The target is a phosphoribosyltransferase domain-containing protein from unclassified Nitrososphaerota, possibly one domain of it: MLADRIDAGIKLAEKLIHLKGQDCVVLGIPRGGIVVGDQVAKSLGCKLDVVISKKINPPGNREYAIGSIMPDGTVHWNYDVSAYLEGDYLEQEIEEKKAAVKDQLKKFRGKSDYNLKEKTVILVDDGIATGATVSVILKWLAKQMSHKVYVATPVVAADVYEEIKKNCDGVVALLIPTFFNAVSQFYEKFNEVEDKEVLNILSRHGN

The starting binder is a nanobody, numbered sequentially along its chain: DVQLQASGGGSVQAGGSLRLSCVASQNNFSLEWAGWYRQVPGSQRERVALILLDTIRYAGSVEGRFTISRDNAKNSIYLQMNNLKPEDSAVYYCRARDGNFYWGQGTQVTVSS

In silico complex, binder last:
């Protein structure tokens, strides 16, 4: 049981201290991943930045994700999407979500481009249940010419942990449960993180 | 930028065959989402064949006669068109997505009776 995101981030940073001294960048997945990533970035003395994806939804269901998209149009599909190939729904949905992720990046970063070439990237979320968001970000990161890519999280589902390991240089976690219903089940305090809090954290890290 | 180069069009008698090729100019171009479209003057482009991941779909009018395939090592997609009919006459375009959608320039297919 993790006390809160700050405590989890401090403990997670202890497992990452061997990366101190490398040219590191922590990429936090908002909103909660920025709180955890803040502690990691402070401990390693490196930059904190934000990375965002958007869900690709089936018609009429905004809670269900059939895939995810990055700002450059990189897509990861969660399922067989053959049911959605008739007409142009899938193309329209993708274009809408590509625009939406660019708009959200402007809100947090003021820009949409990154400079990750030759960096050691540490991708951070507060918990990884299905891995869909992490998977599309890793696919996108594979194009960035980074030195190394790690995934770090306080809690990750065991089957997702095994899948993520195949697509990065290492996965660091505090808890790897076999039974995983929701990220909140592993925290004593799991309050909603506001956009304002994310912006305040990012401003403290500057560049 | 990325260009899709389509080729293989031409004139053929009804019942004949043609094979269209489309090559992406960029190495390691993703062909996860690729397809062939055709257009008759005065009409909108219609999708003839589609690959998305491991799923293949054909327009009903060409099913059983046309075969789409891809070769990721050659950055290419193909359309094998068998038992061609005069109504298959059109300009054929390839289309593929890697971050953005890209269109090839057309290649004319003309089927005479």
């Amino acid at each position: 049981m993790l006390a809160d995101r700050i405590d989890a981030g401090i403990k997670l940073a202890e497992k990452l201290i061997h990366l101190k001294g490398q040219d590191c960048v922590v990429l936090g997945i908002p909103r909660g991943g920025i709180v955890v990533g803040d502690q990691v970035a402070k401990s390693l003395g490196c930059k904190l930045d934000v990375v965002i994806s958007k869900k690709i939804n089936p018609p009429g269901n905004r809670e269900y994700a059939i895939g995810s998209i990055m700002p450059d149009g990189t897509v990861h599909w969660n399922y067989d999407v053959s049911a959605y190939l008739e007409g142009d729904y899938l193309e329209q949905e993708i274009e809408e979500k590509k625009a939406a992720v660019k708009d959200q990046l402007k809100k947090f970063r003021g820009k949409s481009d990154y400079n990750l070439k030759e960096k050691t990237v540490i991708l951070v979320d507060d918990g990884i249940a299905t891995g869909a968001t992490v998977s599309v970000i890793l696919k996108w990161l594979a194009k960035q010419m980074s030195h190394k890519v790690y995934v770090a999280t306080p809690v990750v589902a065991a089957d997702v942990y095994e899948e993520i390991k195949k697509n990065c240089d290492g996965v660091v976690a505090l808890l790897i449960p076999t039974f995983f219903n929701a990220v909140s089940q592993f925290y004593e305090k799991f309050n909603e993180v506001e956009d304002k809090e994310v912006l305040n954290i990012l401003s403290r890290h500057g560049n | 930028d990325v260009q899709l180069q389509a080729s293989g069009g031409g004139s053929v008698q009804a019942g004949g065959s043609l094979r269209l090729s489309c090559v992406a100019s960029q190495n390691n171009f993703s062909l996860e989402w690729a397809g062939w479209y055709r257009q008759v003057p005065g009409s909108q482009r219609e999708r003839v064949a589609l690959i998305l991941l491991d799923t293949i779909r054909y327009a009903g009018s060409v099913e059983g006669r046309f075969t789409i395939s891809r070769d990721n090592a050659k950055n290419s997609i193909y359309l094998q068109m068998n038992n061609l009919k005069p109504e298959d006459s059109a300009v054929y375009y390839c289309r593929a997505r890697d971050g953005n959608f890209y269109w090839g320039q057309g290649t004319q297919v003309t089927v005479s009776s």

All structures and binding outcomes here are computed predictions, and none has been measured.

## Mutant 1

What does F101K, in the binder's CDR3, do to the starting design? It scores far below the start. Phe101 rests against the target's helical Glu91, and with lysine the complex cannot be modelled reliably. A positive charge might seem to suit glutamate, but the ring's broad surface probably matters more here.

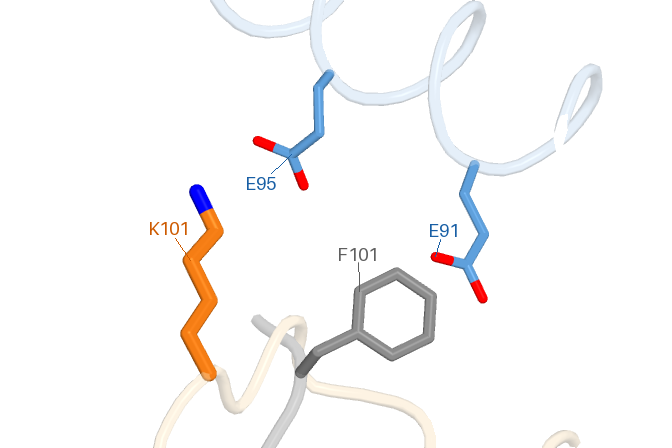
F101K is overlaid on the earlier pose near Glu91 and Glu95, with the old side chain gray, the new one orange and target residues blue. In every panel, a dashed line is a polar contact in that particular model; the text follows the consensus of the predictions, so the two can differ.

## Mutant 2

How does the CDR3 pair G99S/N100T fare? It underperforms the start in silico. Gly99's backbone and Asn100 both hydrogen-bond to the target's Lys98. The mutant's placement is uncertain, so the fate of those bonds is unknown, and either replacement could be responsible.

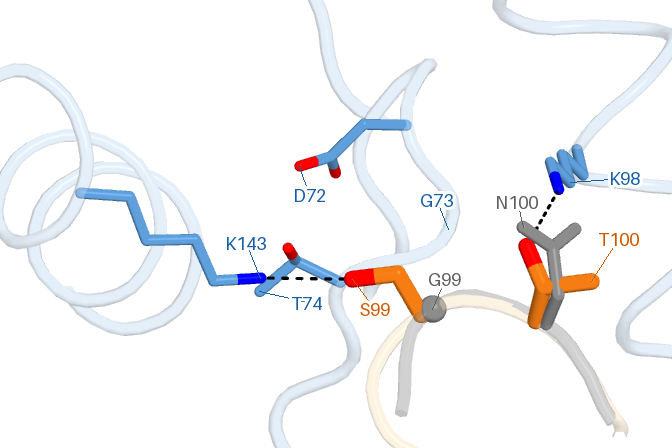
G99S/N100T is shown with target Asp72, Gly73, Thr74, Lys98 and Lys143.

## Mutant 3

What follows from L52I/R95K, in CDR2 and CDR3? The mutant scores below the start. Leu52 touches the target's Val81, while Arg95 forms a salt bridge with its Glu91. No dependable binding arrangement emerges afterward. Hydrophobicity and charge are preserved, so branching or reach may matter at one or both positions.

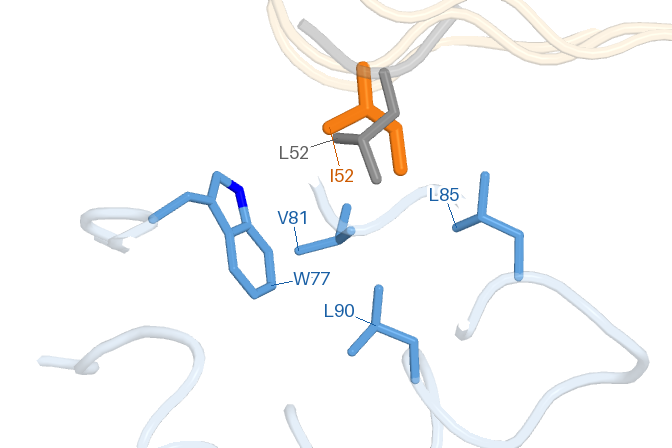
L52I is shown with target Trp77, Val81, Leu85 and Leu90.

## Mutant 4

How does I56T/G99N compare with the start? It outperforms it in silico and becomes the running best, carrying both replacements forward. CDR2 position 56 has no lasting target contact with either side chain. Asn99 keeps glycine's backbone bond to the target's Lys98, adds hydrogen bonds to Asp72, Thr74 and Lys143, and nestles against Asp72 and Gly73. The binder's framework Tyr37 also gains a hydrogen bond to target Glu91. An amide can both donate and accept hydrogen bonds, which plausibly suits this mixed polar patch, though the replacements are not tested separately.

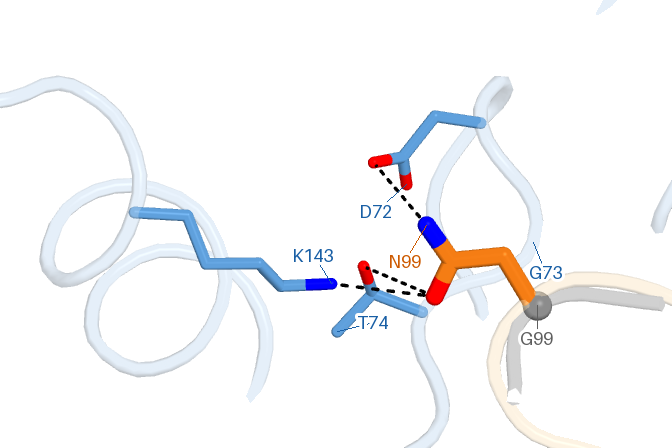
G99N is shown with target Asp72, Gly73, Thr74 and Lys143.

## Mutant 5

Where does L53G/N99G land? It scores below the running best. Leu53, in CDR2, leans on the target's Trp77, a contact glycine does not sustain. Gly99 gives up asparagine's interactions, keeping only the backbone bond to target Lys98. Elsewhere, binder Glu32 loses its salt bridge to target Lys139, Tyr37 its bond to Glu91, and Phe101 its contact with Ile94. Removing either side chain could contribute.

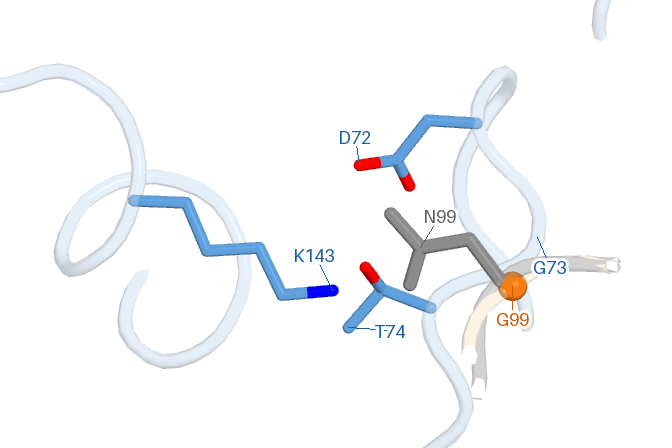
N99G is shown with target Asp72, Gly73, Thr74 and Lys143.

## Mutant 6

What is the effect of T55Y/N100D? The pair scores above the running best and takes its place. In CDR2, Thr55 touches the target's Ser82, whereas tyrosine spreads across Asp80, Val81 and Ser82 and hydrogen-bonds to Asp80. Asp100 turns a hydrogen bond with target Lys98 into a salt bridge. Broader packing, charge pairing or both seem to outweigh the loss of binder Tyr37's bond to Glu91 and Phe101's contact with Ile94.

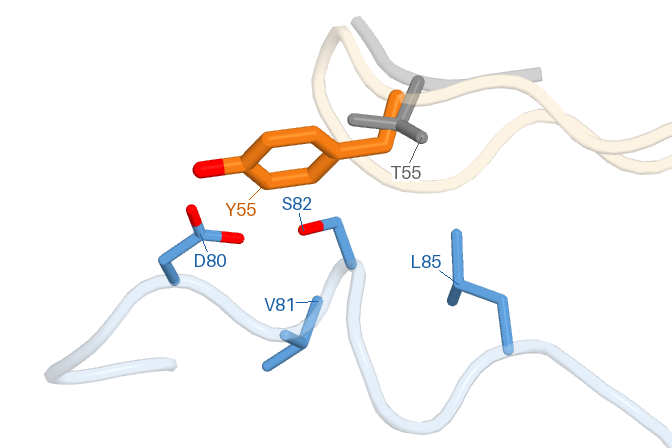
T55Y is shown with target Asp80, Val81, Ser82 and Leu85.

## Mutant 7

How does R95N/D98K perform in CDR3? It underperforms the running best in silico by a wide margin. Arg95 pairs with the target's Glu91, while Asp98 by now only grazes its Gly73. The mutant has no trustworthy modelled position. Neutral asparagine cannot form the salt bridge, and lysine at 98 may be repelled by the target's nearby Lys143, but their effects cannot be separated.

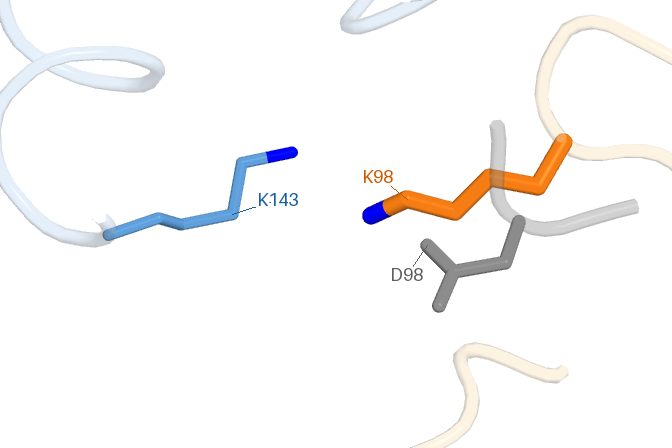
D98K is overlaid on the earlier pose near target Lys143.

## Mutant 8

What comes of L50F/R95Y? This mutant scores far below the running best. Leu50, in CDR2, sits against Leu85 in a target loop, and Arg95 supplies the charge opposite target Glu91. With both rings in place, the prediction settles on no clear arrangement. Phenylalanine may crowd the leucine contact, while tyrosine lacks arginine's charge.

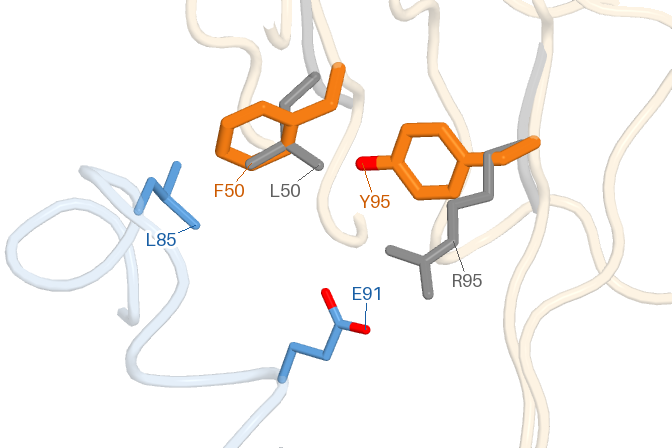
L50F/R95Y is overlaid on the earlier pose near target Leu85 and Glu91.

## Mutant 9

How does R57D/R95H measure up? In silico it underperforms the running best heavily. Arg57, in CDR2, hydrogen-bonds to the backbone of target Ser82 and lies along Leu85, while Arg95 bridges to Glu91. The new complex is too uncertain to read. Aspartate would bring negative charge near the target's Glu86, and histidine is shorter than arginine and mostly neutral, so either could hurt.

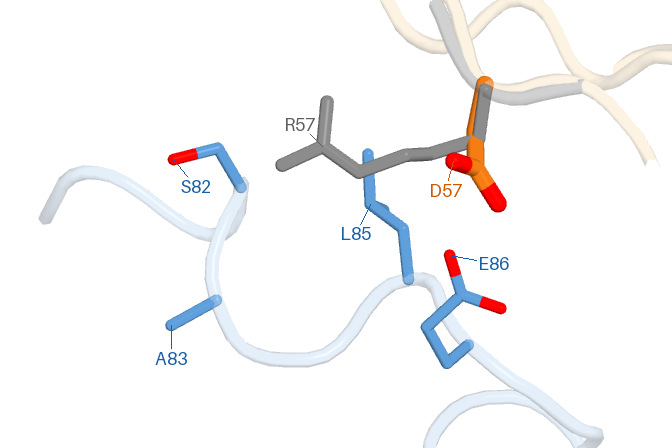
R57D is overlaid on the earlier pose near target Ser82, Ala83, Leu85 and Glu86.

## Mutant 10

What happens with L53G/Y55R in CDR2? The result scores below the running best. Gly53 gives up leucine's contact with the target's Trp77, and the binder's Leu52 loses touch with that ring too. Arg55 forms a salt bridge with target Asp80 and still meets Ser82, but lacks tyrosine's packing against Asp80 and Val81. The new charge pair apparently does not offset the combined loss of packing.

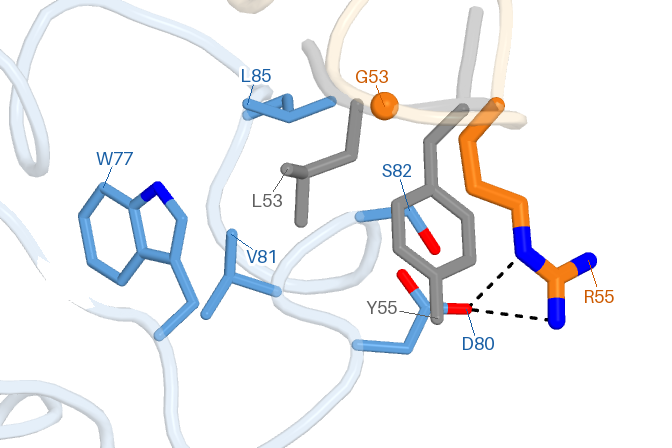
L53G/Y55R is shown with target Trp77, Asp80, Val81, Ser82 and Leu85.

## Mutant 11

What does N99D do on its own? It underperforms the running best in silico. Asn99 hydrogen-bonds to the target's Asp72, including its backbone, and to Lys143. Aspartate keeps the Gly73 contact and the backbone bond to Lys98, but loses those other bonds and sets a negative charge beside Asp72. As the shapes are nearly identical, repulsion and the missing hydrogen-bond donor are the likely causes.

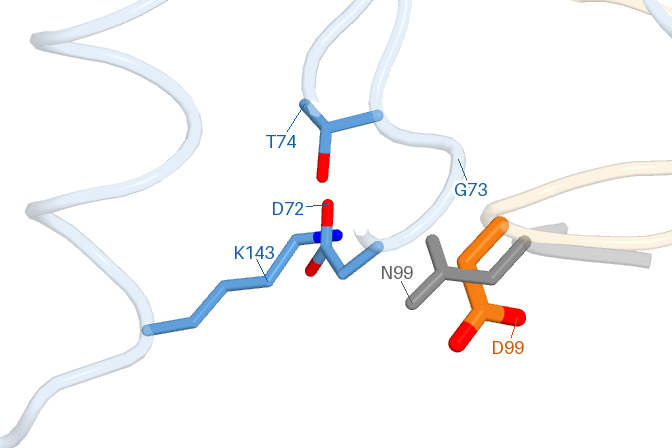
N99D is shown with target Asp72, Gly73, Thr74 and Lys143.

## Mutant 12

How does L53I compare? It scores about level with the running best, which stays unchanged. Isoleucine rests against the target's Trp77 just as leucine does, suggesting that this spot needs hydrophobic bulk more than a particular branching pattern.

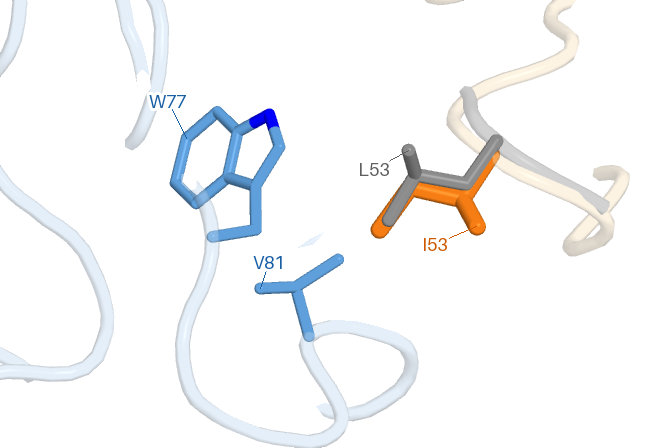
L53I is shown with target Trp77 and Val81.

## Mutant 13

What is the result of Y55P? The mutant scores far below the running best. Tyr55 covers the target's Asp80, Val81 and Ser82 and hydrogen-bonds to Asp80, whereas proline keeps no persistent contact. Besides removing the aromatic side chain, proline restricts the backbone and may distort CDR2.

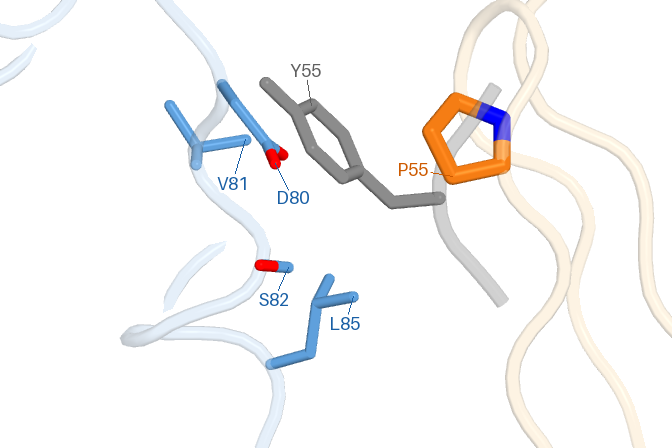
Y55P is shown with target Asp80, Val81, Ser82 and Leu85.

## Mutant 14

How does R95S fare alone? It greatly underperforms the running best in silico. Short, neutral serine cannot reproduce Arg95's salt bridge with target Glu91, and the binder can no longer be placed with confidence. This isolates position 95 and suggests that losing arginine also contributes to the earlier declines with lysine, asparagine, tyrosine and histidine.

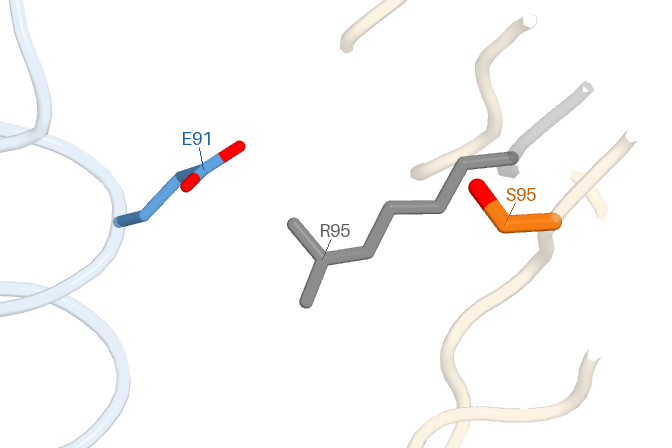
R95S is shown with target Glu91.

## Mutant 15

Where does W33A/R97F stand? It scores far below the running best. Trp33, in CDR1, fits against the target's Trp77, Leu90, Glu91 and Ile94. Arg97, in CDR3, hydrogen-bonds to the backbone of target Gly73 but lies near the like-charged Lys98. The mutant's binding mode is unresolved. Stripping tryptophan from a largely hydrophobic patch is a plausible cause, and phenylalanine's own effect remains unknown.

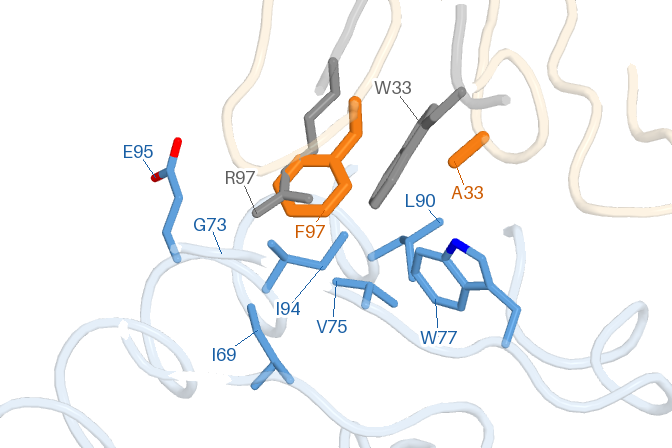
W33A/R97F is shown with target Gly73, Val75, Trp77, Leu90 and Ile94.

## Mutant 16

What does L53D/R57A do in CDR2? It underperforms the running best in silico by a large margin. Asp53 only brushes the target's Trp77, where leucine fits closely. Ala57 still touches target Leu85 but loses arginine's bond to the Ser82 backbone. Binder Tyr55 loses contact with Val81, although Tyr37 regains its bond to Glu91 and Phe101 meets Glu95. A charge beside the target's tryptophan, the lost backbone bond or both may explain the drop.

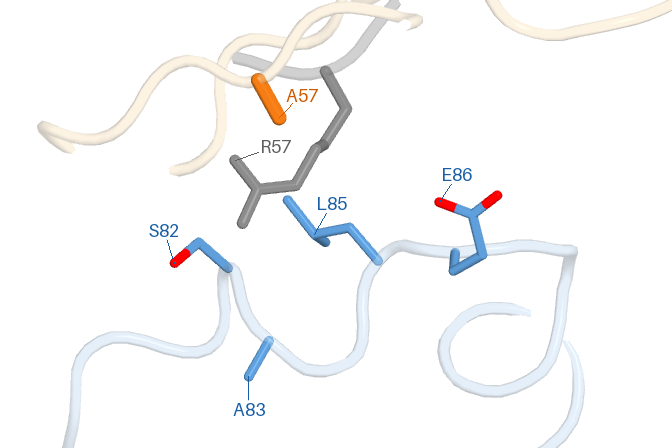
R57A is shown with target Ser82, Ala83, Leu85 and Glu86.

## Mutant 17

How does R97Y perform? It scores far above the running best and is carried forward. Like arginine, tyrosine hydrogen-bonds to the backbone of target Gly73, but it also presses against Val75 and Ile94 and removes the positive charge near Lys98. Binder Asn99 gains a bond to the Thr74 backbone, while Tyr55 loses contact with Val81. The gain belongs to this single replacement, probably because it adds hydrophobic packing and relieves repulsion without giving up the hydrogen bond.

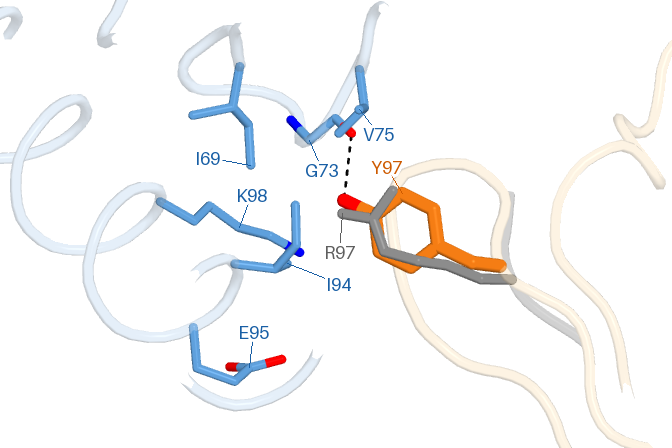
R97Y is shown with target Gly73, Val75, Ile94 and Lys98.

## The overall best

The best design carries T55Y/I56T/R97Y/G99N/N100D, scores far above the start and has a confidently predicted interface. Its sequence is: DVQLQASGGGSVQAGGSLRLSCVASQNNFSLEWAGWYRQVPGSQRERVALILLDYTRYAGSVEGRFTISRDNAKNSIYLQMNNLKPEDSAVYYCRAYDNDFYWGQGTQVTVSS

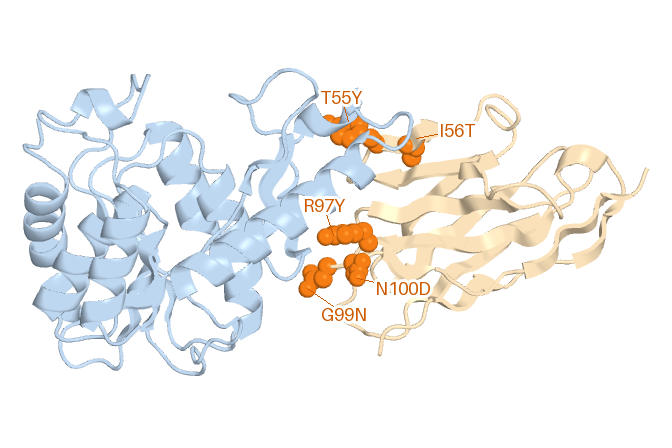
The final complex is shown with the target pale blue, the binder pale orange and the side chains that differ from the start as orange spheres.

## What this target wants

The predictions favor arginine at binder position 95, opposite the target's Glu91, with Phe101 lying against the same glutamate. Every mutant lacking either residue scores lower. They also favor hydrophobic cover for the target's Trp77, Leu85, Leu90 and Ile94, supplied by Trp33, Leu50, Leu52 and leucine or isoleucine at 53, though the support for positions 33, 50 and 52 comes from contacts and paired replacements.

In CDR3, the preferred choices are tyrosine at 97, to cover target Val75 and Ile94 while bonding to Gly73, and a neutral amide at 99 for Asp72, Thr74 and Lys143. Aspartate at 100 pairs with target Lys98, although it also sits near the like-charged Glu95 and is never tested alone.

Around these, the final model has binder Tyr55 against target Tyr79 and Ser82, Arg57 bonding to the Ser82 backbone and pairing with Glu86, and Glu32 pairing with Lys139. From the framework, Tyr37 bonds to target Glu91, and Arg47 to the backbone of Leu85 and Gly87.

The predictions argue against replacing Arg95, or placing lysine at 101, proline at 55 or a negative charge at 99. Less certainly, they disfavor shrinking Trp33, removing Arg57, or putting glycine or aspartate at 53.